# Side-chain replacements in a nanobody directed at ParE

The target is the plasmid stabilization system protein ParE from Bacteroidota.

Target sequence: MRLIWTEDAMNDYHHNIDFLLERWTTRIAQEFIEQVEDILELIAIFPEMYPLSNYKSVRKVVIRKQISLFYKIDGENILLLRFWNNYQNPRKLKF

Starting nanobody sequence: EVQLVESGGGVVQPGGSLRLSCAASGFTFSRTWMYWYRQAAGIERELIASISTDGGAIYVDSVKGRFTISRDNSENTMYLQMNSLRAEDTGLYYCAAMLFYYGRSRLYWGQGTLVTVSS

In silico complex, binder last:
């Protein structure tokens, strides 16, 4: 299935790279990039591999303790919605 | 075709300064987050700085306060101003772009420009 990066997902991804670079190490930021690529490859092949979240039709993948990917299946497409960092106010999590 | 061309490297003494440039083409530069990496001999490339589309910058601790990343969206060019250079800053410097094509996020980078800090 085809993965679609929403603008929110792209911005979140970059901000998470920055968060890891600033708060941790360049090695951890690079590991996150690699972890995301591995997870996206699995989702493209097995779209229903990860469990549904509390939001209707939205699935959640924990990438790192603080960072989760939210995505949904929309026809033949997989929409990447958010790369959510738990340091943020949970009320800002919107799709 | 995505192209990134670094320039401005050279040989400097400790405490000196250099300004690196990264000329970009083949993508919408103004909508793309950009990064600087460096690679010392025998070590993996390391990410050292990032710049957002509106110019917000983040640095690793080892370069913070000495290096300044900037961009000129009208010239499709990113810069790295390097001050108070140290021998440990010696290496190949790469600019990189994170692009989102065909459902993938991929880093593209150029050939690198060599910075040598020596007495």
């Amino acid at each position: 299935m085809r993965l679609i990066w929403t603008e929110d997902a792209m911005n979140d991804y970059h901000h998470n790279i920055d968060f890891l670079l600033e708060r941790w190490t360049t090695r951890i930021a690079q590991e996150f990039i690699e972890q995301v690529e591995d997870i996206l490859e699995l989702i493209a092949i097995f779209p229903e591999m990860y469990p549904l979240s509390n939001y209707k039709s939205v699935r959640k993948v924990v990438i790192r303790k603080q960072i989760s990917l939210f995505y949904k299946i929309d026809g033949e497409n997989i929409l990447l919605l958010r790369f959510w960092n738990n340091y943020q106010n949970p009320r800002k999590l919107k799709f | 075709e995505v192209q990134l061309v670094e320039s401005g490297g050279g040989v400097v003494q400790p405490g000196g300064s250099l300004r690196l440039s990264c000329a970009a083409s083949g993508f919408t530069f103004s909508r793309t987050w950009m990064y600087w990496y460096r690679q010392a001999a025998g070590i993996e490339r390391e990410l050292i700085a990032s710049i957002s589309t509106d110019g917000g910058a983040i640095y690793v601790d080892s370069v913070k306060g000495r290096f300044t990343i900037s961009r000129d969206n009208s010239e499709n060019t990113m810069y790295l101003q390097m001050n108070s250079l140290r021998a440990e800053d010696t290496g190949l410097y790469y600019c990189a772009a994170m692009l989102f094509y065909y459902g993938r996020s991929r880093l593209y980078w150029g050939q690198g420009t060599l910075v040598t800090v020596s007495s």

All structures described here are computed models, and all binding outcomes are predictions rather than measurements.

## The surface around target His14 and His15

The first step combines p.Trp33Leu in CDR1 with p.Met98Phe in CDR3, numbered sequentially along the nanobody. Binder Trp33 rests against target His14 and His15, and binder Met98 against target Tyr13 and His14. The binder bearing both replacements is predicted to fall far short of the parent sequence, here the starting design. It has no reliably modelled binding position, and the loss cannot be assigned to either change. Neither is kept.

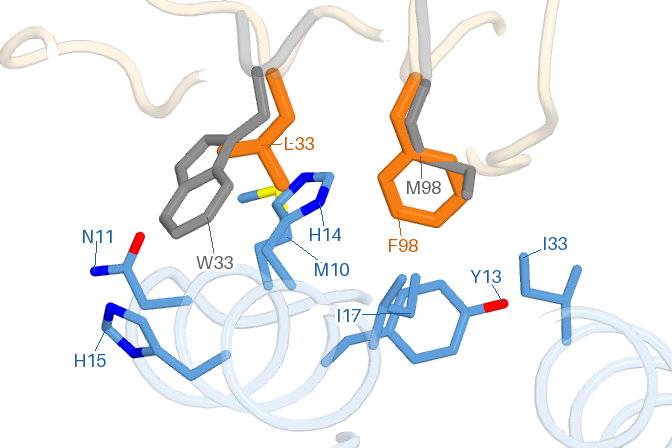
Replacements p.Trp33Leu and p.Met98Phe are laid onto the parent pose near target Tyr13, His14 and His15, with old side chains gray, new ones orange and target residues blue. Only one of the repeated predictions is pictured each time, with dashes for its possible hydrogen bonds; the text counts only contacts that most of the models share.

The next step pairs p.Trp33Gln with p.Ile58Arg, which removes a CDR2 isoleucine lying against target Asp18 and Glu22. Modelling indicates severely impaired binding, and the pair is dropped. Although arginine might seem suited to these acidic neighbours, no dependable complex emerges to support a salt bridge.

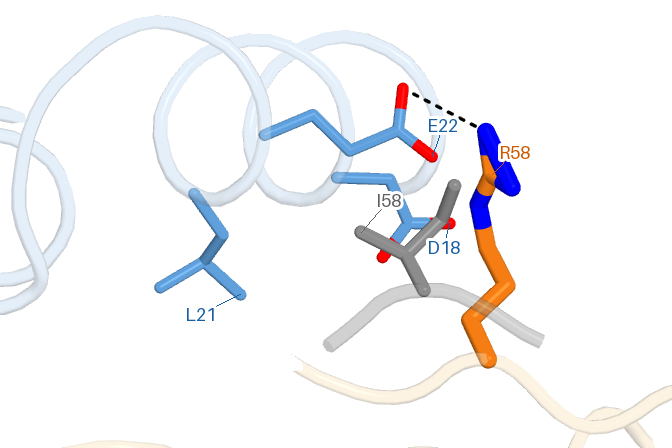
Replacement p.Ile58Arg is shown beside target Asp18, Leu21 and Glu22.

Alone, p.Trp33Phe offers the two target histidines a smaller aromatic ring. Under this replacement, predicted affinity moves sharply downward. The new contacts are uncertain, but aromatic character alone appears insufficient.

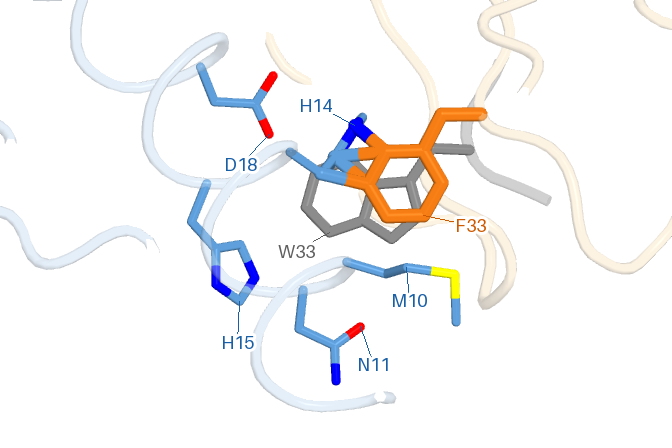
Replacement p.Trp33Phe is shown with target Met10, His14 and His15.

With p.Trp33Arg, a flexible, positively charged side chain takes the place of the indole against those histidines. This binder is predicted to underperform the parent sequence by a wide margin. Its placement is unresolved; the flat guanidinium group probably cannot substitute for a broad, rigid ring system.

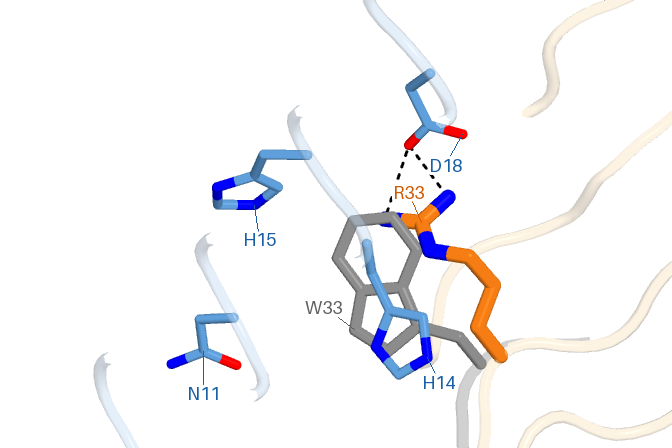
Replacement p.Trp33Arg appears near target His14, His15 and Asp18.

The following step isolates p.Trp33Leu, giving the same histidine contact a branched aliphatic side chain. The computed result is greatly weakened binding, with no credible pose. This replacement is thus damaging even without p.Met98Phe, which suggests that hydrophobicity cannot make up for tryptophan's shape and area. Binder Trp33 stays.

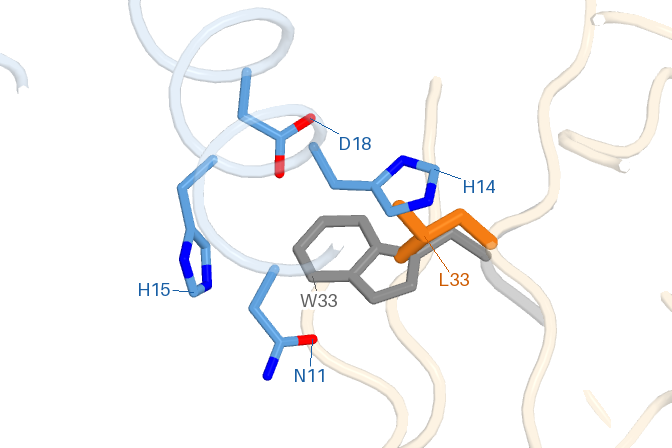
Replacement p.Trp33Leu is superimposed on the parent pose beside target His14 and His15.

## CDR1 and CDR3 along the target helix

Replacement p.Tyr35Asn shortens a CDR1 residue that both leans on target His14 and hydrogen-bonds to it. Expected affinity drops steeply, and the binder cannot be placed with confidence. Asparagine can form hydrogen bonds, but presumably lacks the reach of tyrosine, which is retained.

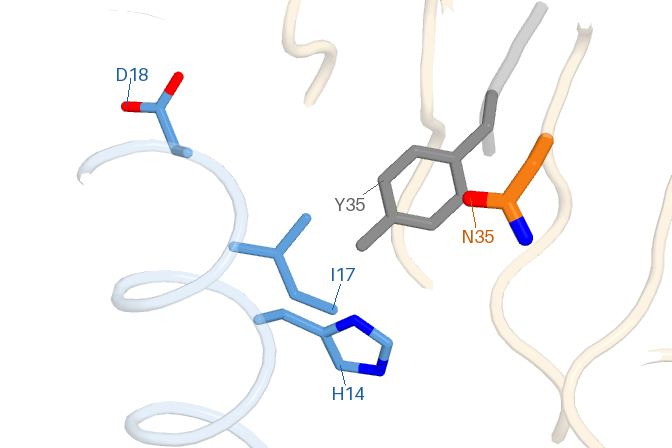
Replacement p.Tyr35Asn is shown with target His14, Ile17 and Asp18.

In CDR3, p.Met98Gln accompanies p.Phe100Pro. The methionine contacts target Tyr13 and His14, while the phenylalanine touches both of these as well as target Trp5 and Met10. The double variant is predicted to perform far below the parent sequence and is set aside. No trustworthy pose is available, though both changes remove nonpolar surface that probably suits this largely aromatic patch.

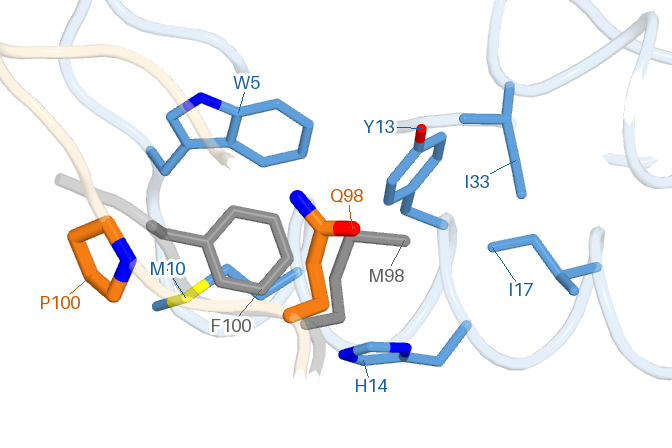
Replacements p.Met98Gln and p.Phe100Pro are laid onto the parent pose near target Trp5, Met10, Tyr13 and His14.

Taken alone, p.Phe100Pro removes the ring from that patch while leaving binder Met98 intact. The model gives strongly impaired binding and no settled complex. Proline may be too short to cover the patch, or may distort the loop. Since it suffices for a large loss, the effect of p.Met98Gln remains unknown.

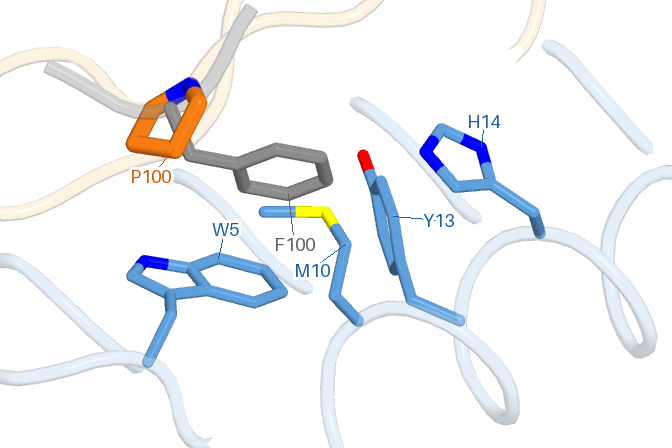
Replacement p.Phe100Pro appears among target Trp5, Met10, Tyr13 and His14.

Replacement p.Tyr35Phe keeps the ring that meets target His14 but deletes the hydrogen-bonding hydroxyl. Predicted affinity moves far downward, and the geometry becomes uncertain. Together with the asparagine result, this suggests a need for a polar group held at the end of a long, rigid side chain.

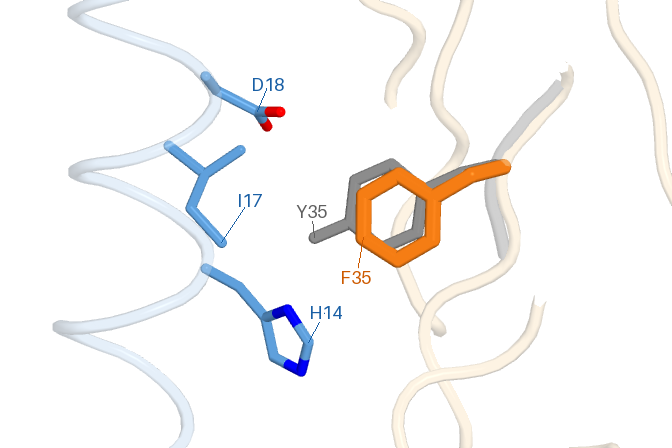
Replacement p.Tyr35Phe is overlaid on the parent pose beside target His14, Ile17 and Asp18.

With p.Trp33Asn, a small amide replaces the indole against target His14 and His15. This binder is expected to fare much worse than the parent sequence, which remains the starting design. Its contacts cannot be read reliably, but the loss of a broad packing surface would fit every replacement tried here.

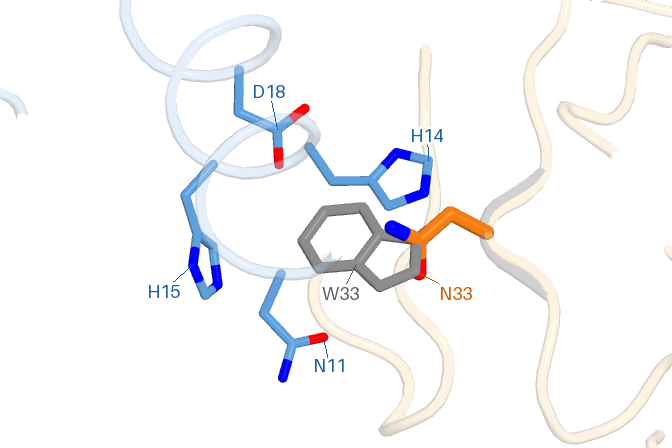
Replacement p.Trp33Asn is laid onto the parent pose near target Asn11, His14 and His15.

## Contacts around target Trp5, Tyr13 and Glu37

Replacement p.Ser105Pro alters a CDR3 serine that sits against target Trp5 and Tyr13. The serine also hydrogen-bonds to target Tyr13 and Glu37, with a further backbone bond to the latter. Modelling indicates improved binding, and this variant becomes the parent sequence. Proline gives up the hydrogen bonds, stays against both aromatic residues and reaches target Leu40; elsewhere, binder Tyr35 loses its packing against target His14. Nonpolar contact and a stiffer loop plausibly outweigh the lost polar interactions.

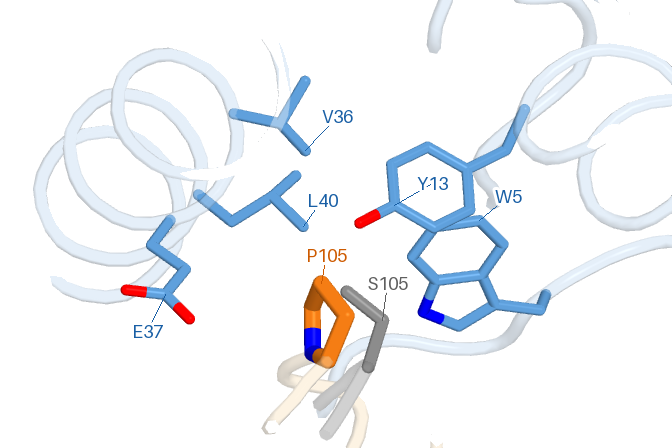
Replacement p.Ser105Pro is shown with target Trp5, Tyr13, Glu37 and Leu40.

On this background, p.Phe100Gln exchanges the ring now touching target Trp5, Met10 and Tyr13 for a polar side chain. Computed affinity falls heavily, so the change is discarded. No reliable pose results, but an amide probably suits this hydrophobic surface poorly.

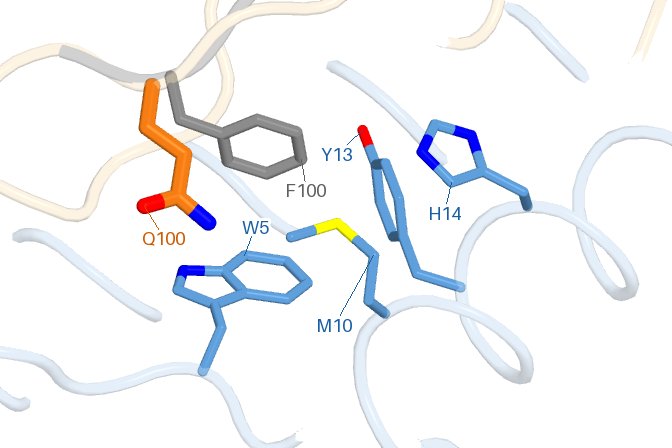
Replacement p.Phe100Gln appears beside target Trp5, Met10 and Tyr13.

The next step joins p.Tyr35Trp to p.Gly103Leu. In the parent sequence, binder Tyr35 only grazes target His14 and Ile17, while Gly103 in CDR3 forms a backbone hydrogen bond with target Trp5. The binder bearing this pair is predicted to underperform badly and is not kept. With its position undetermined, crowding by the indole and lost glycine flexibility are both possible causes.

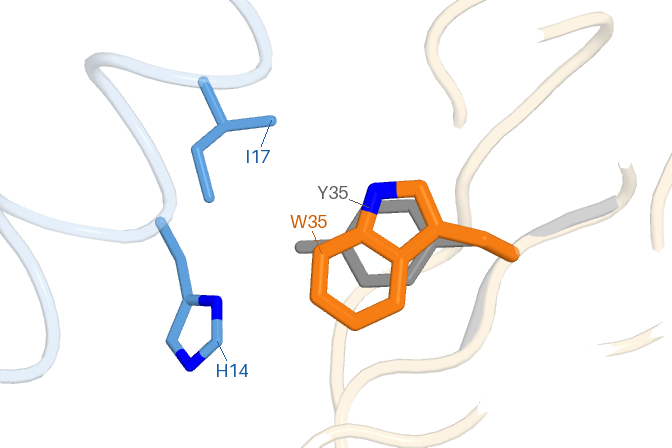
Replacement p.Tyr35Trp is superimposed on the parent pose near target His14 and Ile17.

Within CDR3, p.Phe100Leu comes with p.Arg104Tyr. The phenylalanine covers target Trp5, Met10 and Tyr13, whereas the arginine makes only glancing contact with target Leu3, Glu41 and Ala44. The prediction is stronger binding, and both replacements enter the parent sequence. Binder Leu100 keeps target Trp5 and Met10 but releases Tyr13, and binder Tyr104 settles against target Leu3, Leu40 and Glu41. Binder Tyr35 also regains its packing against target His14. Leucine may preserve enough hydrophobic contact while tyrosine adds more, although their contributions are not separated.

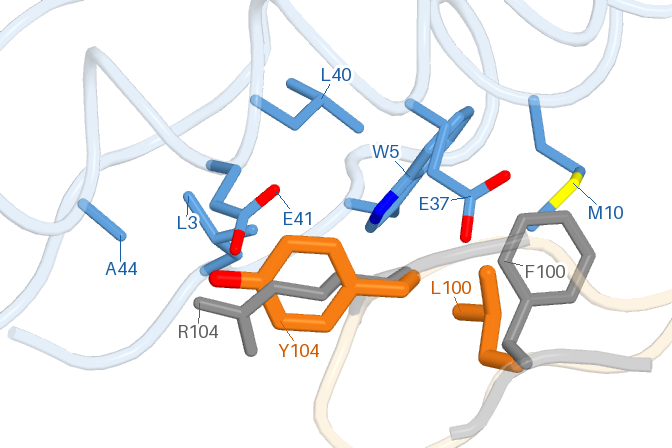
Replacements p.Phe100Leu and p.Arg104Tyr are shown with target Leu3, Trp5, Met10, Leu40 and Glu41.

## CDR2 and CDR3 at the acidic patches

Replacements p.Ser50Gly and p.Arg106His change a CDR2 serine hydrogen-bonded to target Asp18 and a CDR3 arginine salt-bridged to target Glu37. Under this pair, predicted affinity moves steeply downward, and the parent sequence stands. The complex is too uncertain to interpret, but glycine has no hydroxyl and histidine is shorter than arginine and mostly neutral, so either acidic residue could lose its partner.

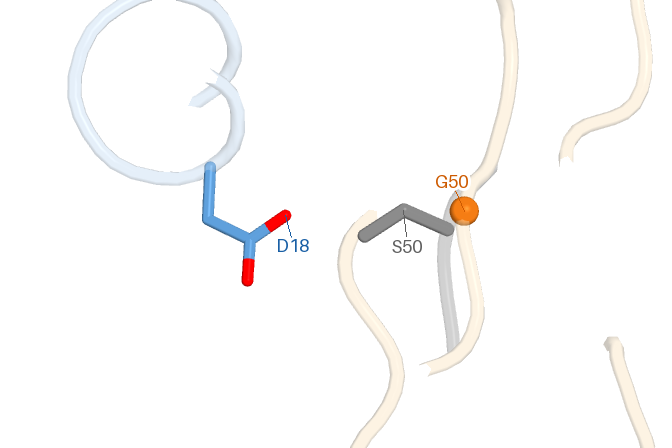
Replacement p.Ser50Gly is shown opposite target Asp18.

Another step combines p.Ile58Ala with p.Tyr104Ile. Binder Ile58 lies against target Asp18 and Glu22, and binder Tyr104 against target Leu3, Leu40 and Glu41. The binder bearing both is predicted to outperform the parent sequence, and both are carried forward. Alanine keeps the same partners, while the new isoleucine rests on target Glu37 and Glu41. Binder Tyr59 gains a backbone hydrogen bond to target Glu22, and framework Tyr37 and Val60 gain packing against target Gln30 and Thr26, respectively. Binder Tyr35 loses packing against target His14 and Ile17. Smaller side chains may let the framework sit closer, but neither replacement can be credited alone.

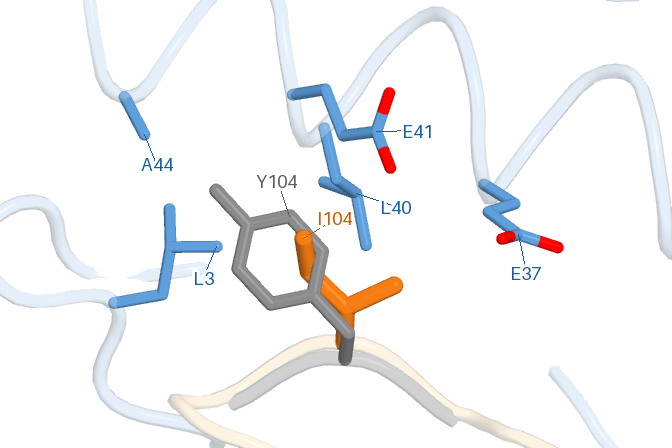
Replacement p.Tyr104Ile appears with target Leu3, Glu37, Leu40 and Glu41.

## The interface as a whole

The best design overall carries p.Ile58Ala, p.Phe100Leu, p.Arg104Ile and p.Ser105Pro, and is predicted to bind far better than the start.

Final sequence: EVQLVESGGGVVQPGGSLRLSCAASGFTFSRTWMYWYRQAAGIERELIASISTDGGAAYVDSVKGRFTISRDNSENTMYLQMNSLRAEDTGLYYCAAMLLYYGIPRLYWGQGTLVTVSS

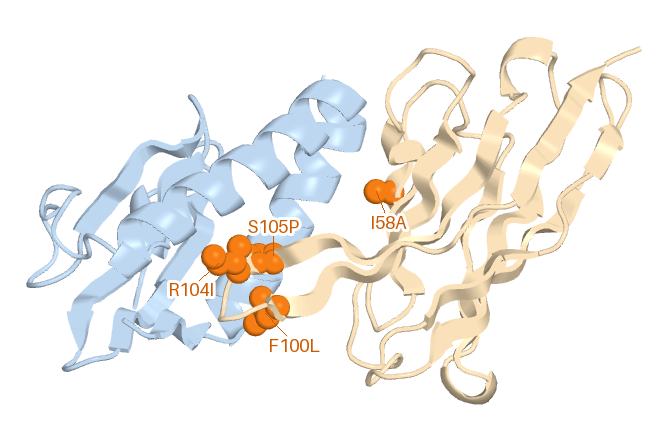
The final complex is shown with the target pale blue, the binder pale orange and side chains that differ from the start as orange spheres.

The predictions favor a binder with tryptophan at position 33 against target His14 and His15, and tyrosine at 35 offering its hydroxyl to His14. Around target Trp5, they favor a sizeable hydrophobic residue at binder position 100, phenylalanine or leucine, and proline at 105. Alanine at 58 and an uncharged packing residue at 104 are also favored, although only paired replacements support them.

Binder Met98 adds packing against target Tyr13, His14 and Ile33, binder Ser50 a hydrogen bond to target Asp18, and binder Gly103 a backbone bond to target Trp5. These and binder Arg106 are prudent to keep, though none is varied alone. Framework contacts, including a salt bridge from binder Lys64 to target Glu22, are present but untested. The predictions most clearly disfavor replacing Trp33, even with phenylalanine, shortening Tyr35 or removing its hydroxyl, and placing proline or glutamine at position 100.